# Fitting an antibody Fv to a loop-rich site on a Flavobacteriaceae hydrolase

The site on this Flavobacteriaceae hydrolase poses a mixed chemical problem. It is mostly loop, with charged side chains and exposed backbone close to methionine and aromatic residues, so a binder has to cover nonpolar surface while compensating polar groups for the water they lose.

Target sequence, possibly a single domain: MEKNQVYHDTISNLRDEVLALSEFKLDHTEAALSYFEDRGYKVSELIPFIKDEIYELNVMKGEEHPLIPYASMTGGKMLINSIRLLNHKWIIANFSDGKYWGELLIGYEITEDEQLKFKLIDSFLYPTQ

Starting Fv: VH: EVQLVESGGGLVQPGGSLRLSCAASGFTLRTYIMHWVRQAPGKGLEWVAATLPIFKLTTYADSVKGRFTISADTSKNTAYLQMNSLRAEDTAVYYCARYASQKQPYFEYWGQGTLVTVSS VL: DIQMTQSPSSLSASVGDRVTITCRASQSIDYFLAWYQQKPGKAPKLLIYSADNLQSGVPSRFSGSRSGTDFTLTISSLQPEDFATYYCQQYYRLLTFGQGTKVEIK

Numbering runs sequentially along each chain rather than following an antibody scheme. Every structure and outcome here is computed, not measured.

## The hydrophobic patch and the edge of CDR-H3

We begin with heavy-chain L52F, in CDR-H2, where the leucine rests against target Y70. The modelled interface improves, and this mutant becomes the incumbent, the design on which further mutations are made. The phenylalanine keeps target Y70 and also reaches M73 and L125, probably filling hydrophobic space that leucine leaves open.

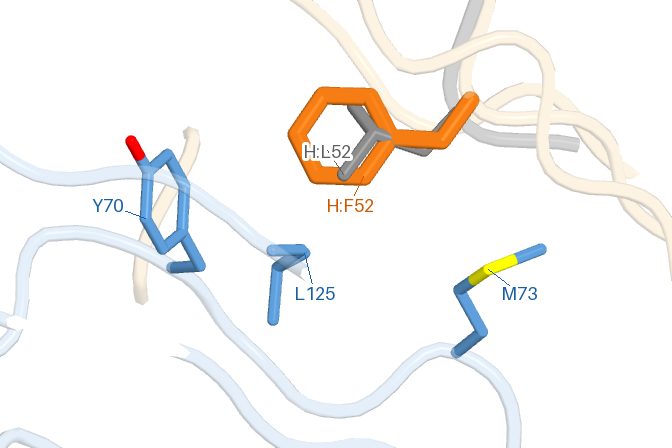
Heavy-chain L52F, with the old side chain gray, the new one orange, and target Y70, M73 and L125 blue. Throughout, dashed lines are the polar contacts of just the one model drawn; the description keeps to bonds found in a majority of the models.

Heavy-chain Y106I replaces a CDR-H3 tyrosine that only grazes target E63. The modelled interface is essentially unchanged, and the incumbent stays. Isoleucine finds no lasting contact, suggesting that the tyrosine contributes little.

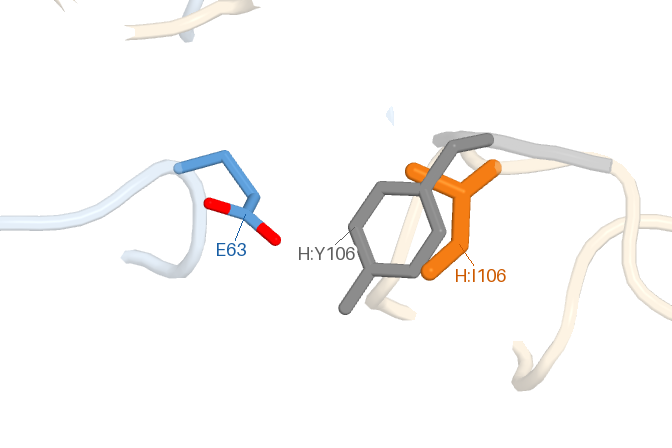
Heavy-chain Y106I near target E63.

## Around target M73 to G76

Heavy-chain T59K + light-chain Y92H alters both sides of this stretch. The CDR-H2 threonine lies against target M73 and T74 and hydrogen-bonds to Y100, while the CDR-L3 tyrosine pairs backbone to backbone with target G76. The modelled interface deteriorates sharply, and both mutations are dropped. No reliable binding arrangement emerges, so there are no contacts to read. A lysine near target K99 might be repelled, but neither mutation is tested alone.

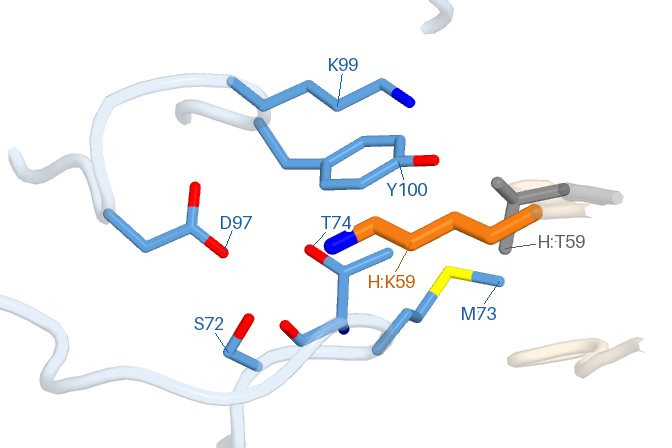
Heavy-chain T59K laid onto the incumbent's pose, with target M73, T74, K99 and Y100.

Light-chain L95F changes a CDR-L3 leucine that touches target T74. Here the modelled interface improves greatly, giving a new incumbent. The ring extends across target M73, T74 and G75, and its flat face plausibly suits the backbone exposed at glycine. That apparently outweighs the loss of heavy-chain T59's contact with target T74 and of heavy-chain Y99's hydrogen bond to the target M73 backbone.

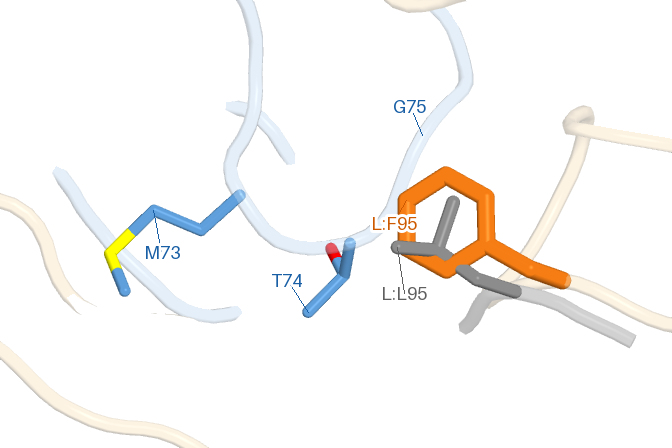
Light-chain L95F with target M73, T74 and G75.

## CDR-H3 and the acidic loop

Heavy-chain P105S removes a proline that sits against target E63 and A71. The modelled interface holds level, so the incumbent keeps proline. Serine hydrogen-bonds to the target G76 backbone, and heavy-chain Q104 and light-chain S50 settle against target E63. These gains may simply offset the loss of the proline's packing and of the hydrogen bond from heavy-chain Q104 to target E64.

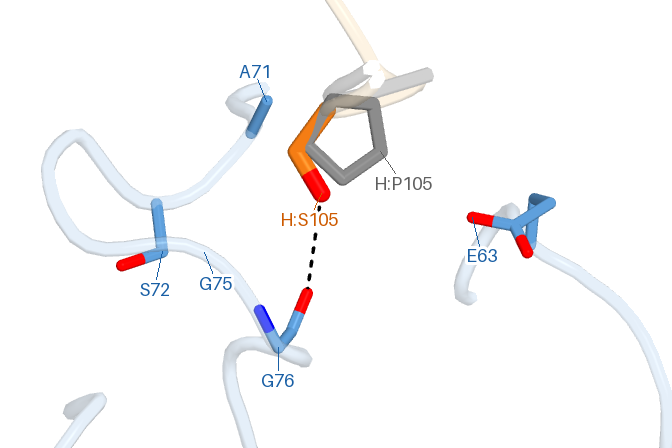
Heavy-chain P105S among target E63, A71 and G76.

In heavy-chain K103Q, the original lysine runs along target E64 and P69 and hydrogen-bonds to the H65 backbone. There is no appreciable change in the modelled interface, and lysine stays. Glutamine preserves those contacts and adds a bond to the target I68 backbone, so the positive charge seems dispensable despite the neighbouring glutamate.

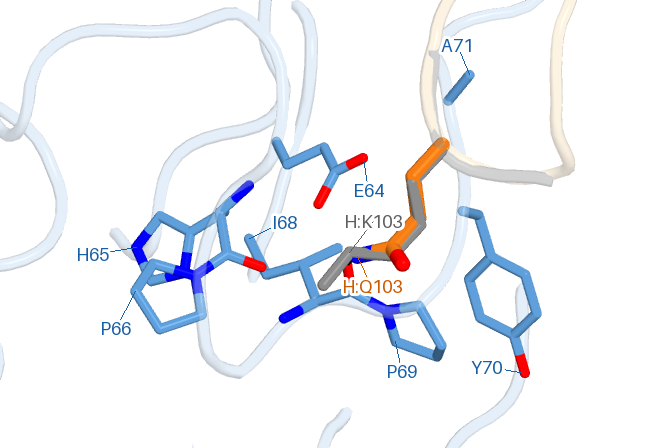
Heavy-chain K103Q with target E64, H65, I68 and P69.

## The CDR-H2 and CDR-L3 face, and the CDR-L2 rim

Heavy-chain T51L + light-chain L94M involves a threonine that brushes target M73 and a leucine that meets target T74 through both packing and a backbone hydrogen bond. The modelled interface comes out much the same, and neither mutation is kept. Both replacements reproduce the old contacts, so the altered side chains appear to add nothing.

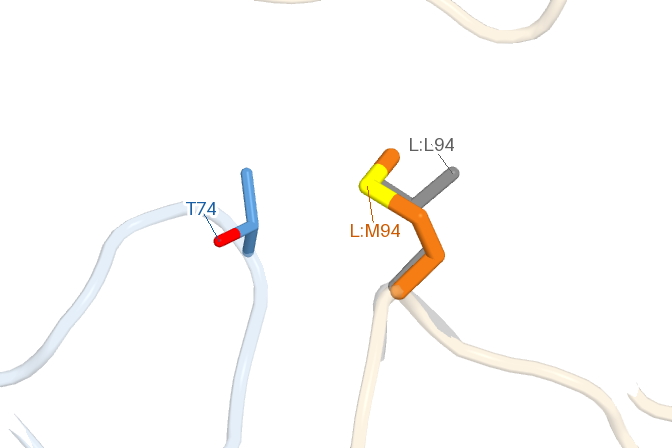
Light-chain L94M beside target T74.

Next is heavy-chain T59V + light-chain Y92L. In the present incumbent the threonine hydrogen-bonds to target K99, and the tyrosine's backbone bonds to target G76. The modelled interface neither improves nor deteriorates, leaving the incumbent in place. Valine trades the hydrogen bond for packing against target M73 and T74, while leucine retains the backbone bond, which evidently needs no aromatic ring. Farther off, target E64 gains a salt bridge to heavy-chain K103 but loses its contacts with heavy-chain Q104.

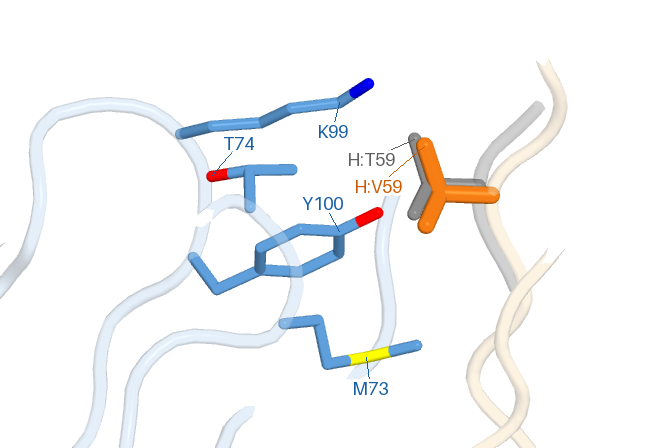
Heavy-chain T59V with target M73, T74, K99 and Y100.

Heavy-chain F52M + light-chain L94A replaces the ring spanning target Y70, M73 and L125, along with the leucine on target T74. The modelled interface deteriorates, and the pair is discarded. Methionine reaches the same target residues, whereas alanine keeps only the backbone bond, and heavy-chain P105 slips away from target A71. The cost could come from uncovering target T74, from exchanging a rigid ring for a flexible chain, or from both.

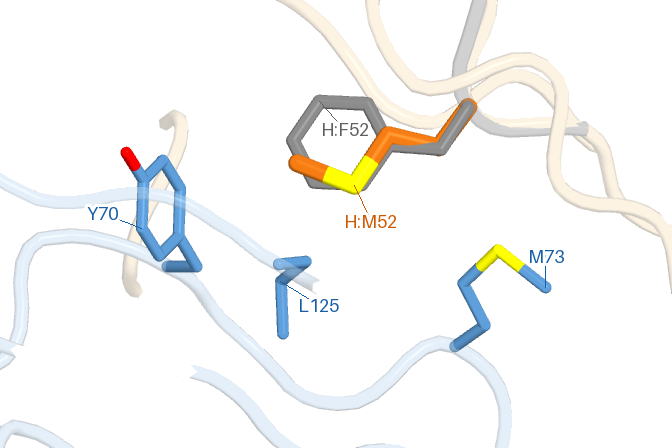
Heavy-chain F52M with target Y70, M73 and L125.

Light-chain D52S, in CDR-L2, removes an aspartate in glancing contact with target K61. This makes no real difference to the modelled interface and is not carried forward. Serine has no persistent partner; presumably the original charges are too loosely paired to matter.

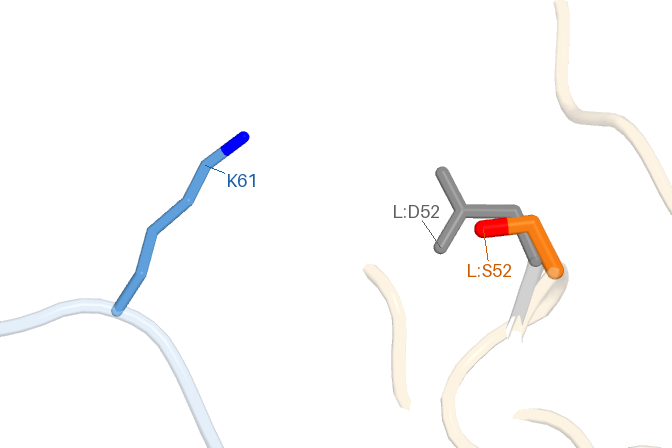
Light-chain D52S near target K61.

Heavy-chain F52Y+F55L changes both CDR-H2 phenylalanines, the former touching target Y70, M73 and L125, the latter target Y70, F124 and L125. The modelled interface deteriorates severely, so both phenylalanines remain. The complex cannot be placed with confidence, which leaves the cause uncertain. Burying a hydroxyl in a nonpolar patch could be costly, as could losing the neighbouring ring.

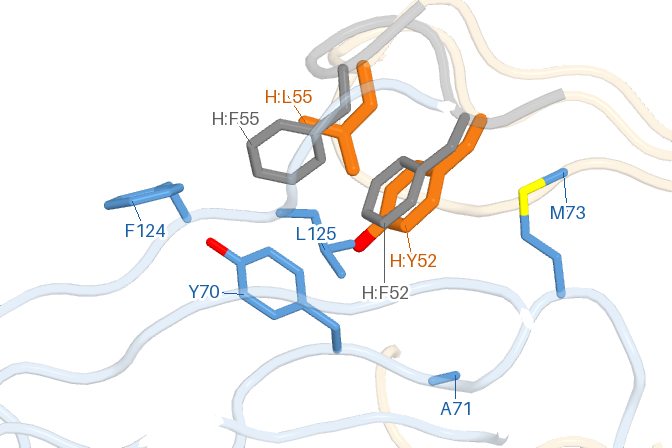
Heavy-chain F52Y+F55L with target Y70, M73, F124 and L125.

## The surroundings of target E63

Heavy-chain P105S+Y106H revisits the proline on target E63 and A71, together with the tyrosine that skims E63. The modelled interface improves, and both mutations enter the incumbent. Serine hydrogen-bonds to the target G76 backbone and, through its own backbone, to target E63. Histidine lies against that glutamate and hydrogen-bonds to it as well. Heavy-chain Q104 also closes onto target E63, although its bond to target E64 goes, as does the bond from heavy-chain K103 to target H65. Since serine alone is neutral, histidine or the combination probably makes the difference by better satisfying the carboxylate.

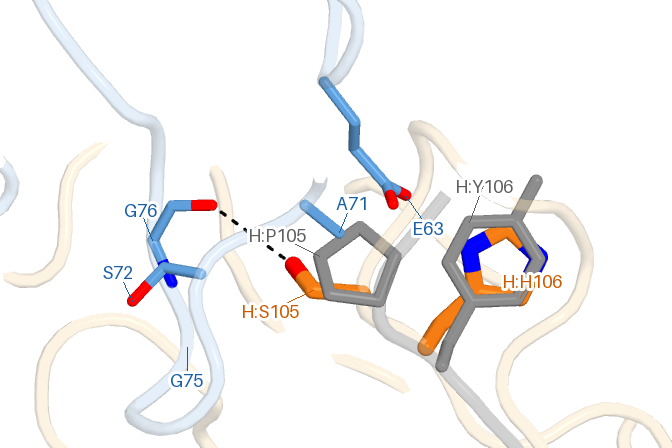
Heavy-chain P105S+Y106H with target E63, A71 and G76.

Light-chain Y31P puts proline in CDR-L1, where the tyrosine scarcely reaches target K61. The modelled interface stays about where it was, and the incumbent is retained. Proline makes no stable contact, consistent with a peripheral position.

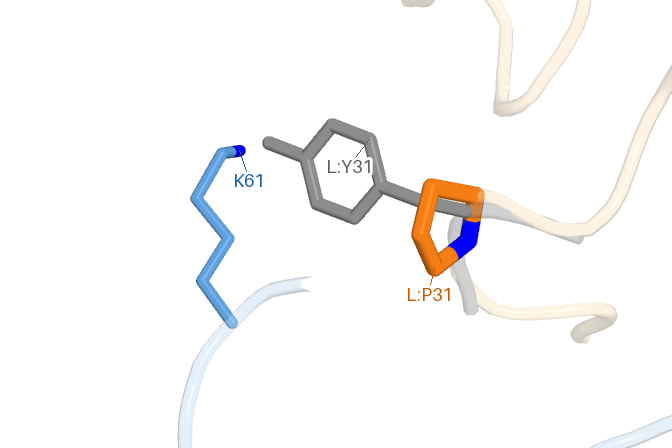
Light-chain Y31P near target K61.

Heavy-chain S105Y enlarges the serine that bonds to target E63 and G76. With this mutant the modelled interface deteriorates, and serine stays. Tyrosine keeps both hydrogen bonds and presses against target E63, A71, S72, G75 and G76, while light-chain Y31 gains packing and a hydrogen bond at target G62. These added contacts do not explain the result; the ring may crowd a space that suits serine or proline.

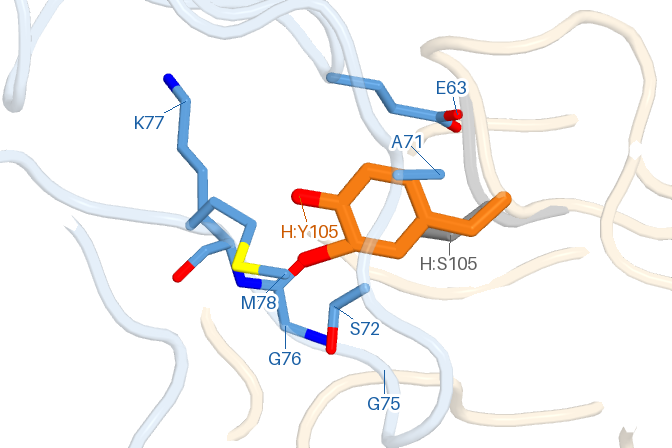
Heavy-chain S105Y among target E63, A71, S72, G75 and G76.

Heavy-chain T51D + light-chain Y91P changes the threonine at the fringe of target M73 and a CDR-L3 tyrosine with several roles. That tyrosine leans on target E63, hydrogen-bonds to it, and pairs its backbone with that of target G76. A large deterioration of the modelled interface follows, and the mutant is set aside. No trustworthy pose is predicted. Proline lacks both the phenol and the backbone NH, and aspartate may bring charge into a poorly solvated spot, but their effects cannot be separated.

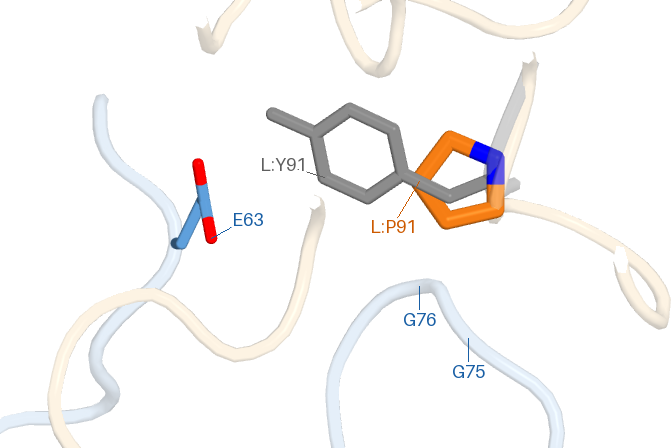
Light-chain Y91P laid onto the incumbent's pose, with target E63, G75 and G76.

## The interface as a whole

The best design carries heavy-chain L52F+P105S+Y106H and light-chain L95F. Its modelled interface is greatly improved over the start and is predicted with confidence.

Final Fv: VH: EVQLVESGGGLVQPGGSLRLSCAASGFTLRTYIMHWVRQAPGKGLEWVAATFPIFKLTTYADSVKGRFTISADTSKNTAYLQMNSLRAEDTAVYYCARYASQKQSHFEYWGQGTLVTVSS VL: DIQMTQSPSSLSASVGDRVTITCRASQSIDYFLAWYQQKPGKAPKLLIYSADNLQSGVPSRFSGSRSGTDFTLTISSLQPEDFATYYCQQYYRLFTFGQGTKVEIK

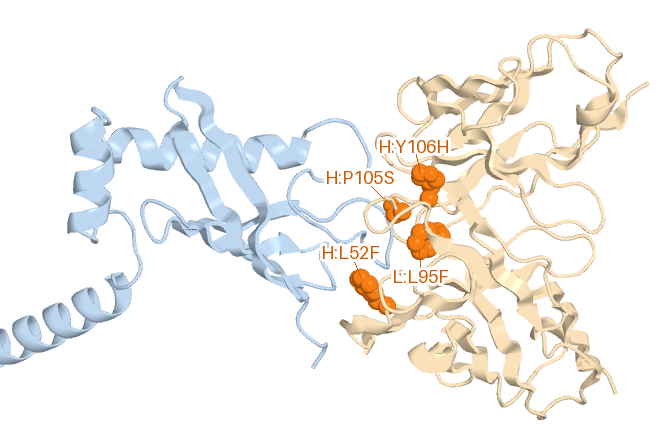
The final complex, with the target pale blue, the binder pale orange, and side chains that differ from the start as orange spheres.

On the nonpolar side, the predictions favor phenylalanine at heavy-chain 52, against target Y70, M73 and L125, and at light-chain 95, over target M73 to G75. Heavy-chain I33, F55 and L57 complete that hydrophobic cover, though none is tested alone, and leucine or methionine at light-chain 94 maintains packing on target T74.

Around target E63 they favor hydrogen-bond donors: a small serine at heavy-chain 105 paired with histidine at 106, alongside light-chain S50 and Y91. Backbone bonds from heavy-chain Q102 and light-chain 91, 92 and 94 hold the target's A71 to G76 stretch, so those loop shapes are probably worth preserving. The substitutions at light-chain 31 and 52 and heavy-chain 103 matter little.

The predictions disfavor a bulky ring at heavy-chain 105. With less certainty, because the mutations come in pairs, they also argue against thinning the hydrophobic cover or making it polar, placing charge at heavy-chain 51 or 59, and putting proline at light-chain 91.